An arginine stood out on one helix of the bacterial UPF0178 protein TsocGM_06020, placing a positive charge beside a patch of leucines. This site was the target of an 84-residue minibinder.

Target sequence: MAIYVDADACPVKEEVYRVARRHGEKVFVVANAPLRVPADEAIELVVVRGGFEAADDWIAGQVGPGDLVVTADIPLADRSLKAGARALGPKGIPFADDSIGEALATRALLDQLRQAGQYGGGPPPFAKADRSRFLGKLDELLVAIRKERDRASRSRTDPGQGRAGGPM

Starting binder sequence: SRLMYELYLLMRNSTPEDMYLDAYDIGVIVNFFKASGVPEDFLREAQAAWAVVLADMGDEEEWDAARAEFHRIVREWLEREYGQ

A model of the two together, with the target as the first chain:
């Protein structure tokens, strides 16, 4: 189990570090250029060369069941879900297989509505409420992943590894 | 308009959880309605449904309820205006 942070324009890296430490989880901070990360063996910077999409491709190729991806990029979230991972937006938006298509369509339509209404304000800055929501949702997802992992490890009544202890 | 119909289709086919509109998103939708000249009483009802979200108050359950109520009000109005 690991958390993969799409570091491009991610405002919640410190929040991820704090929650991941509390849960004892590994964090990969994935970027297309060097950036500063804490000196912590559970936190690893991964710099992926090869242009803007290379970091996304690397994340989607690494993740699987039990992993979590933190990203604002809905196409990356979709690819991550298809690989069996979970995905969470930096404003605390959890993505799911049965809803990701609607999330994509929603963002596309909202862009058109914004332009048609001549809404000139631009998106608000990242608010304290967004940060709090993200922290709560991240914690919930990590608890859920841990419970699934614990349930899977206890799923068989015959583990097949009973040690007889007999001498050779 | 075409955007109104597209919004209706999206809201008919999605749940509030799937769309997960935040306060900014709701502001975008409301501004589009204002610019489009929708009836004032509809606009007031839709705005009132998300007041707790606008004030950045309440807990997650209250925010979820507000999103669901906004979704319902807007979807029903759009259905009357653009549904078959």

All structures and binding effects here were computed, and only experiments could confirm them.

In the starting model, binder D25 formed a salt bridge with that arginine, target R107. Binder helices 1 and 2 covered target L109, L110 and L113, and helix 2 also met the loop carrying target Y119. Throughout, residues numbered above 84 belong to the target, and the others to the binder. Each mutant was built from, and compared with, the best design so far, called the reference.

## Mutant 1: G58D and W63Y

Neither G58, in a binder loop, nor W63, in helix 4, had a steady contact with the target. With aspartate and tyrosine in their places, the design ranked far higher and became the reference. Y63 rested on target A129, and D58 grazed K128. Binder Y20 gained a backbone hydrogen bond to R107, while L21 reached L110 and M57 reached A127. The binder seemed to sit better overall, though neither mutation could be credited alone.

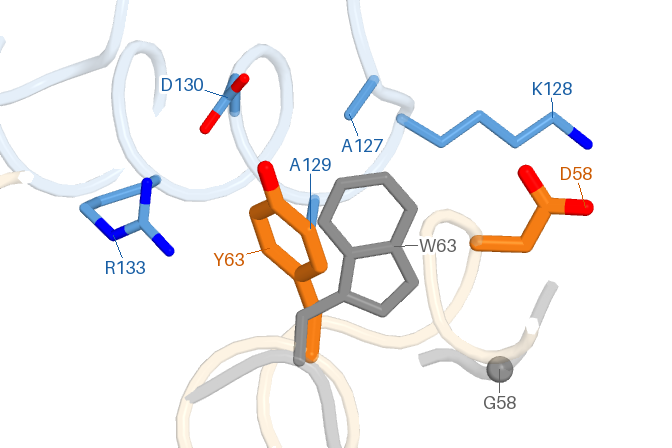
W63Y and G58D near target K128 and A129, with the old binder overlaid on the new pose, old side chains gray, new ones orange and target residues blue. Dashes in these pictures mark polar contacts in a single prediction; some don't hold up in repeat predictions, and the text doesn't count them.

## Mutant 2: D25W

Tryptophan replaced the helix 2 aspartate that paired with target R107 and touched L110. Predicted affinity was far lower, and no reliable binding pose emerged. Losing the salt bridge probably mattered, and the bulky ring may also have been hard to accommodate.

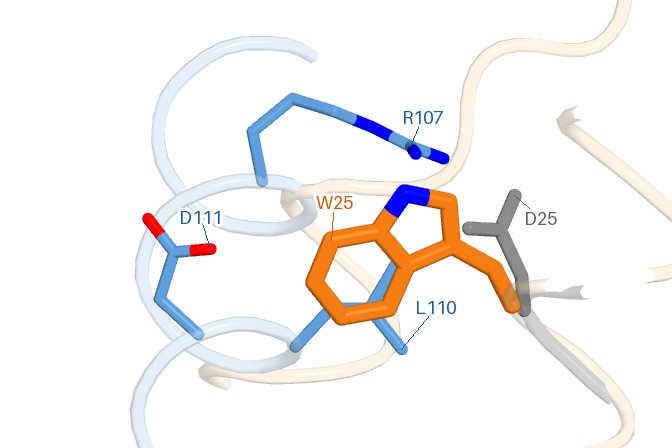
D25W overlaid on the reference pose, beside target R107, L110 and D111.

## Mutant 3: D56N

D56, in helix 3, had no lasting target contact and was changed to its neutral counterpart, asparagine. The mutant ranked higher and was carried forward. N56 made no steady contact either, while binder Y24 lost target P123 and binder E60 lost a salt bridge with R133. The contacts did not explain the gain.

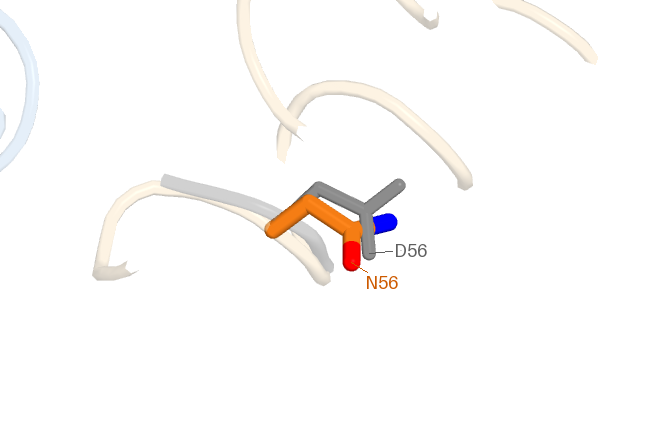
D56N, with no target residue near enough to be drawn.

## Mutant 4: L10Y and Y24M

L10, on helix 1 against target A105 and L109, became tyrosine, and Y24, on helix 2 against Y119, G121 and P125, became methionine. The pair ranked far lower. Y10 touched T106 and L109, M24 touched only P124 and P125, and other helix 1 contacts with L109 and L113 disappeared. A larger residue may have unsettled helix 1, or the target loop may have suited a ring better.

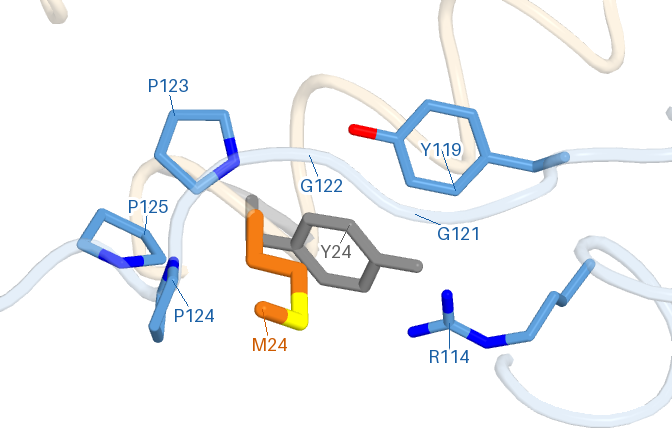
Y24M beside target Y119 and the loop from G121 to P125.

## Mutant 5: D25I

Isoleucine, a branched hydrophobic residue, took the place of the aspartate facing target R107 and L110. This design ranked far lower and could not be placed on the target with confidence. Since two uncharged replacements of different sizes fared alike, the missing salt bridge was a likelier cause than bulk alone.

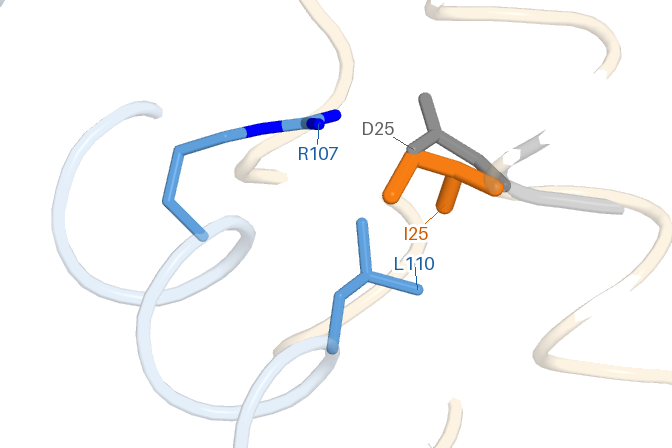
D25I superimposed on the reference pose, next to target R107 and L110.

## Mutant 6: Y63F

This mutation removed the hydroxyl from Y63, which lay against target A127 and A129. Predicted affinity was lower. F63 kept only A129, and binder L21 and Y24 lost contact with L110 and G121, respectively. The hydroxyl may have helped position the ring, although no hydrogen bond was seen for it.

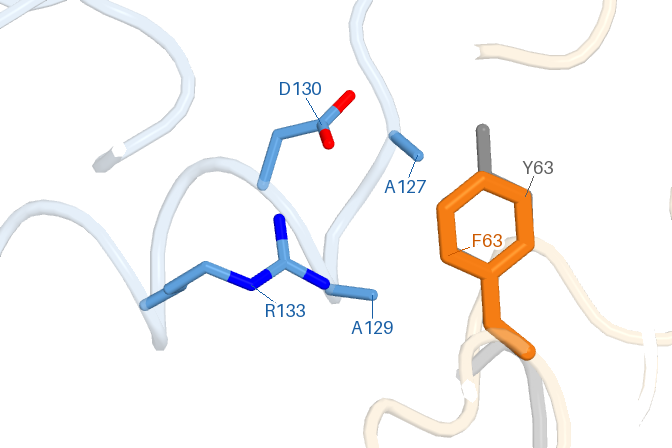
Y63F near target A127, A129, D130 and R133.

## Mutant 7: Y20K

Lysine replaced loop residue Y20, which touched target K91 and I93, hydrogen-bonded to D130 and made a backbone hydrogen bond to R107. The mutant ranked far below the reference. K20 retained only I93, and binder contacts with T106, L109 and Q112 were lost, though others formed with G117 and K128. A flexible cation was probably a poor substitute for a hydrogen-bonding ring, especially near positively charged K91 and R133.

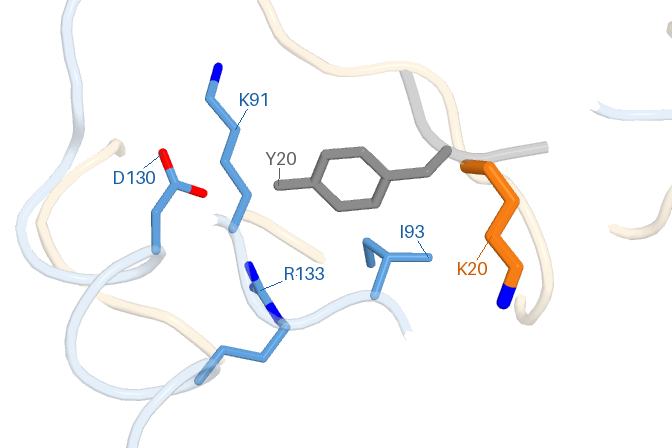
Y20K among target K91, I93, D130 and R133.

## Mutant 8: M57E

Loop residue M57 leaned on target P125 and A127, and its backbone bonded to that of K128. Glutamate here lowered the predicted affinity. E57 added a backbone hydrogen bond with A129 but lost P125, and binder Y63 lost A127. Proline and alanine offer a nonpolar surface, which likely suited methionine better than a carboxylate.

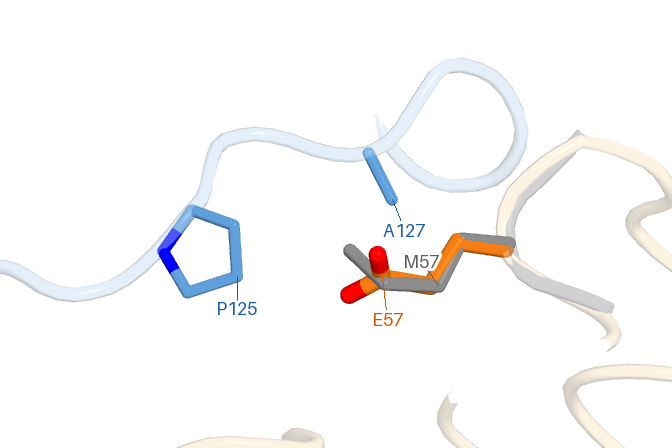
M57E beside target P125 and A127.

## Mutant 9: R2A and Y24D

Alanine replaced R2, a helix 1 residue hydrogen-bonded to target Q112, and aspartate replaced Y24, which touched Y119, G121 and P125. Together they ranked lower. A2 made no steady contact, while D24 formed a salt bridge with R114 and shifted to P123 and P124. Binder N31 lost its hydrogen bond to G117. The new charge pair apparently did not offset the losses, to which either mutation could have contributed.

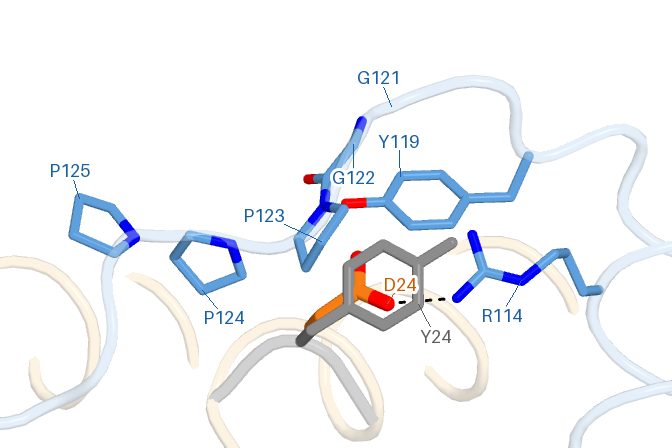
Y24D near target R114, Y119, P123 and P124.

## Mutant 10: E6Q and N31L

E6, on helix 1 against target L109, became glutamine. N31, on helix 2, which touched Y119 and hydrogen-bonded to the G117 backbone, became leucine. Predicted affinity was lower for the pair. Q6 and L31 kept the packing contacts, but the G117 bond vanished, as did that between binder R2 and Q112. Leucine's inability to form side-chain hydrogen bonds was a plausible cause, though it was not tested separately.

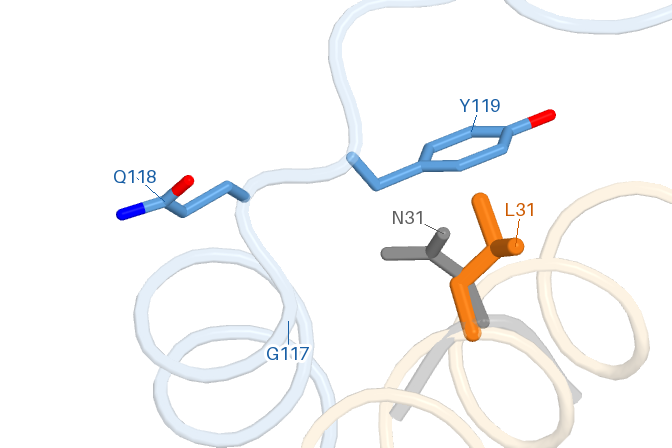
N31L beside target G117, Q118 and Y119.

## Mutant 11: E60Q

Glutamine neutralized E60, a helix 4 residue touching target A129. The ranking was essentially unchanged, so the reference was retained. Q60 reached R133 as well as A129, while contacts elsewhere came and went. A negative charge appeared dispensable at this position.

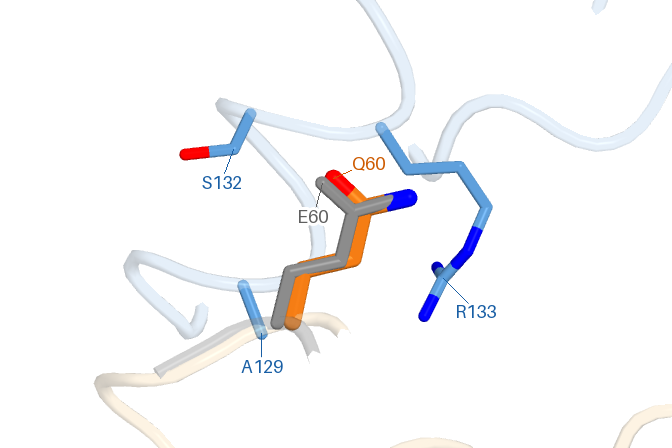
E60Q facing target A129, S132 and R133.

## Mutant 12: V28Y

V28, on helix 2, nestled among target L113, R114 and Y119. Enlarging it to tyrosine gave a far lower predicted affinity. Y28 lost L113, binder Y24 parted from Y119 and G121, and N31 lost its bond to G117. The ring was probably too large for the space and displaced its neighbors from the target loop.

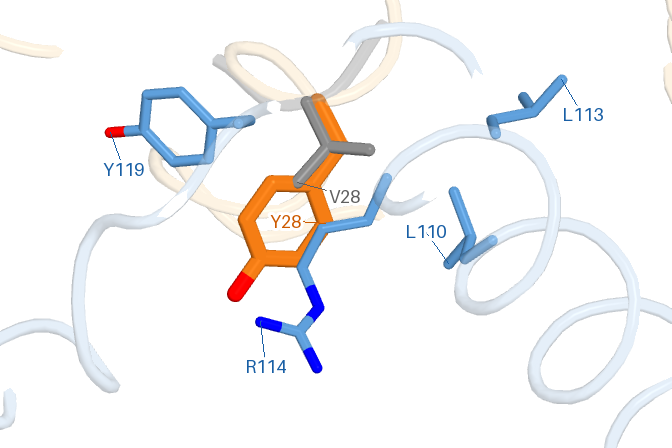
V28Y among target L110, L113, R114 and Y119.

## Mutant 13: Y20I and D64W

Isoleucine replaced Y20, the partner of target K91, I93, R107 and D130, while tryptophan replaced D64, which formed a salt bridge from helix 4 to R133. This mutant ranked lower. I20 touched I93, A103 and T106 without the former hydrogen bonds, and W64 touched A129 without the salt bridge. Either polar loss could have been responsible, despite new contacts from binder E17 to R133 and D22 to K91.

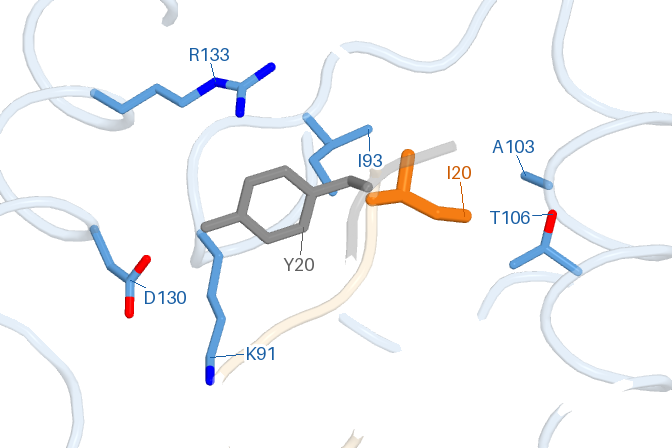
Y20I near target K91, I93, A103, T106 and D130.

## Mutant 14: D18T and E60L

D18, a loop residue with no steady target contact in the reference, became threonine, and E60, against target A129, became leucine. Predicted affinity was higher, and both mutations were kept. T18 brushed E102, and L60 spread across A129, S132 and R133, although some packing elsewhere was lost. Removing a negative charge near E102 may have eased repulsion, and leucine may have fitted the target helix better; their shares could not be separated.

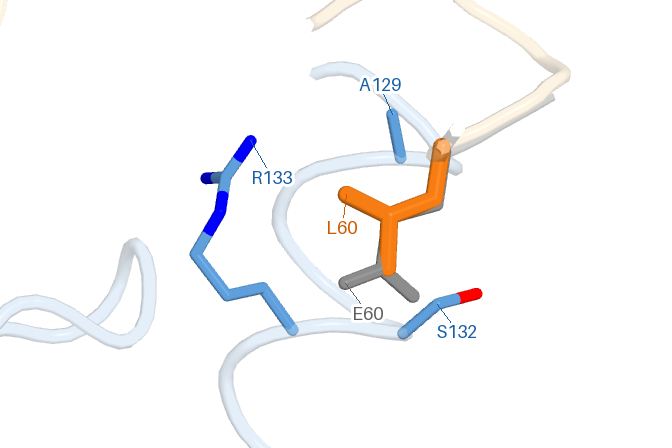
E60L against target A129, S132 and R133.

## Mutant 15: L7R and Y63W

Arginine replaced L7, on helix 1 against target L109 and L113, and Y63, against A129, reverted to tryptophan. The design ranked far lower, with no dependable pose. A charge among the leucines was a likely problem, but tryptophan may also have contributed, given the earlier gain when it was replaced alongside G58D.

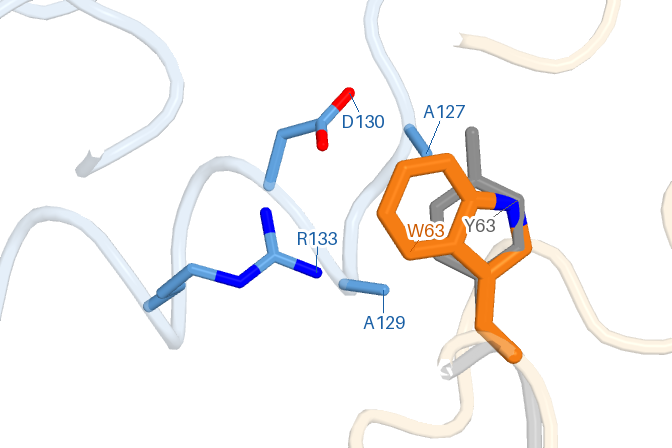
Y63W overlaid on the reference pose, near target A127, A129, D130 and R133.

## What the predictions favored

Mutant 14 was the best design overall. It carried D18T, D56N, G58D, E60L and W63Y, had a confidently modelled interface and ranked far higher than the start.

Final binder sequence: SRLMYELYLLMRNSTPETMYLDAYDIGVIVNFFKASGVPEDFLREAQAAWAVVLANMDDLEEYDAARAEFHRIVREWLEREYGQ

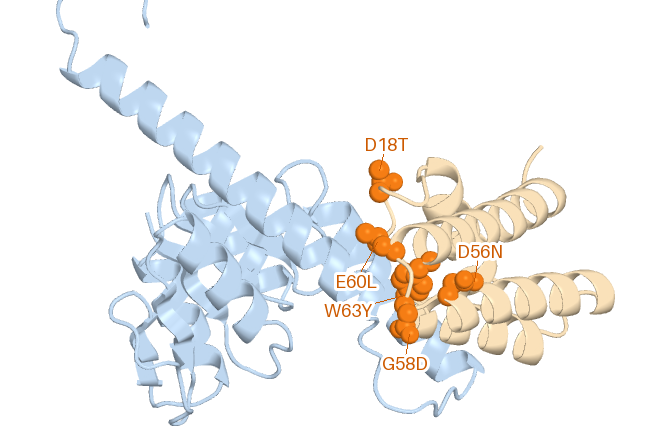
The final complex, with the target pale blue, the binder pale orange and side chains that differ from the start as orange spheres.

The predictions favored a hydrophobic core bordered by specific polar contacts. Binder L3, L7, L10, L21, V28, I29 and F32 covered the target's leucine-bearing helix. The clearest preferences were for aspartate at 25 opposite target R107, compact valine at 28, and tyrosine at 20 to combine packing with hydrogen bonding. Paired mutations suggested, less firmly, keeping leucine at 7 and 10, a ring at 24, a hydrogen-bonding side chain at 31 and an acid at 64.

Along target A127 to R133, the models preferred methionine at binder position 57 and tyrosine at 63. Leucine at 60 was favored together with threonine at 18, and asparagine at 56 helped without a steady contact. The predictions argued against hydrophobic replacements for D25, a bulky ring at 28, lysine at 20, and charges facing nonpolar surfaces at 57 and probably 7.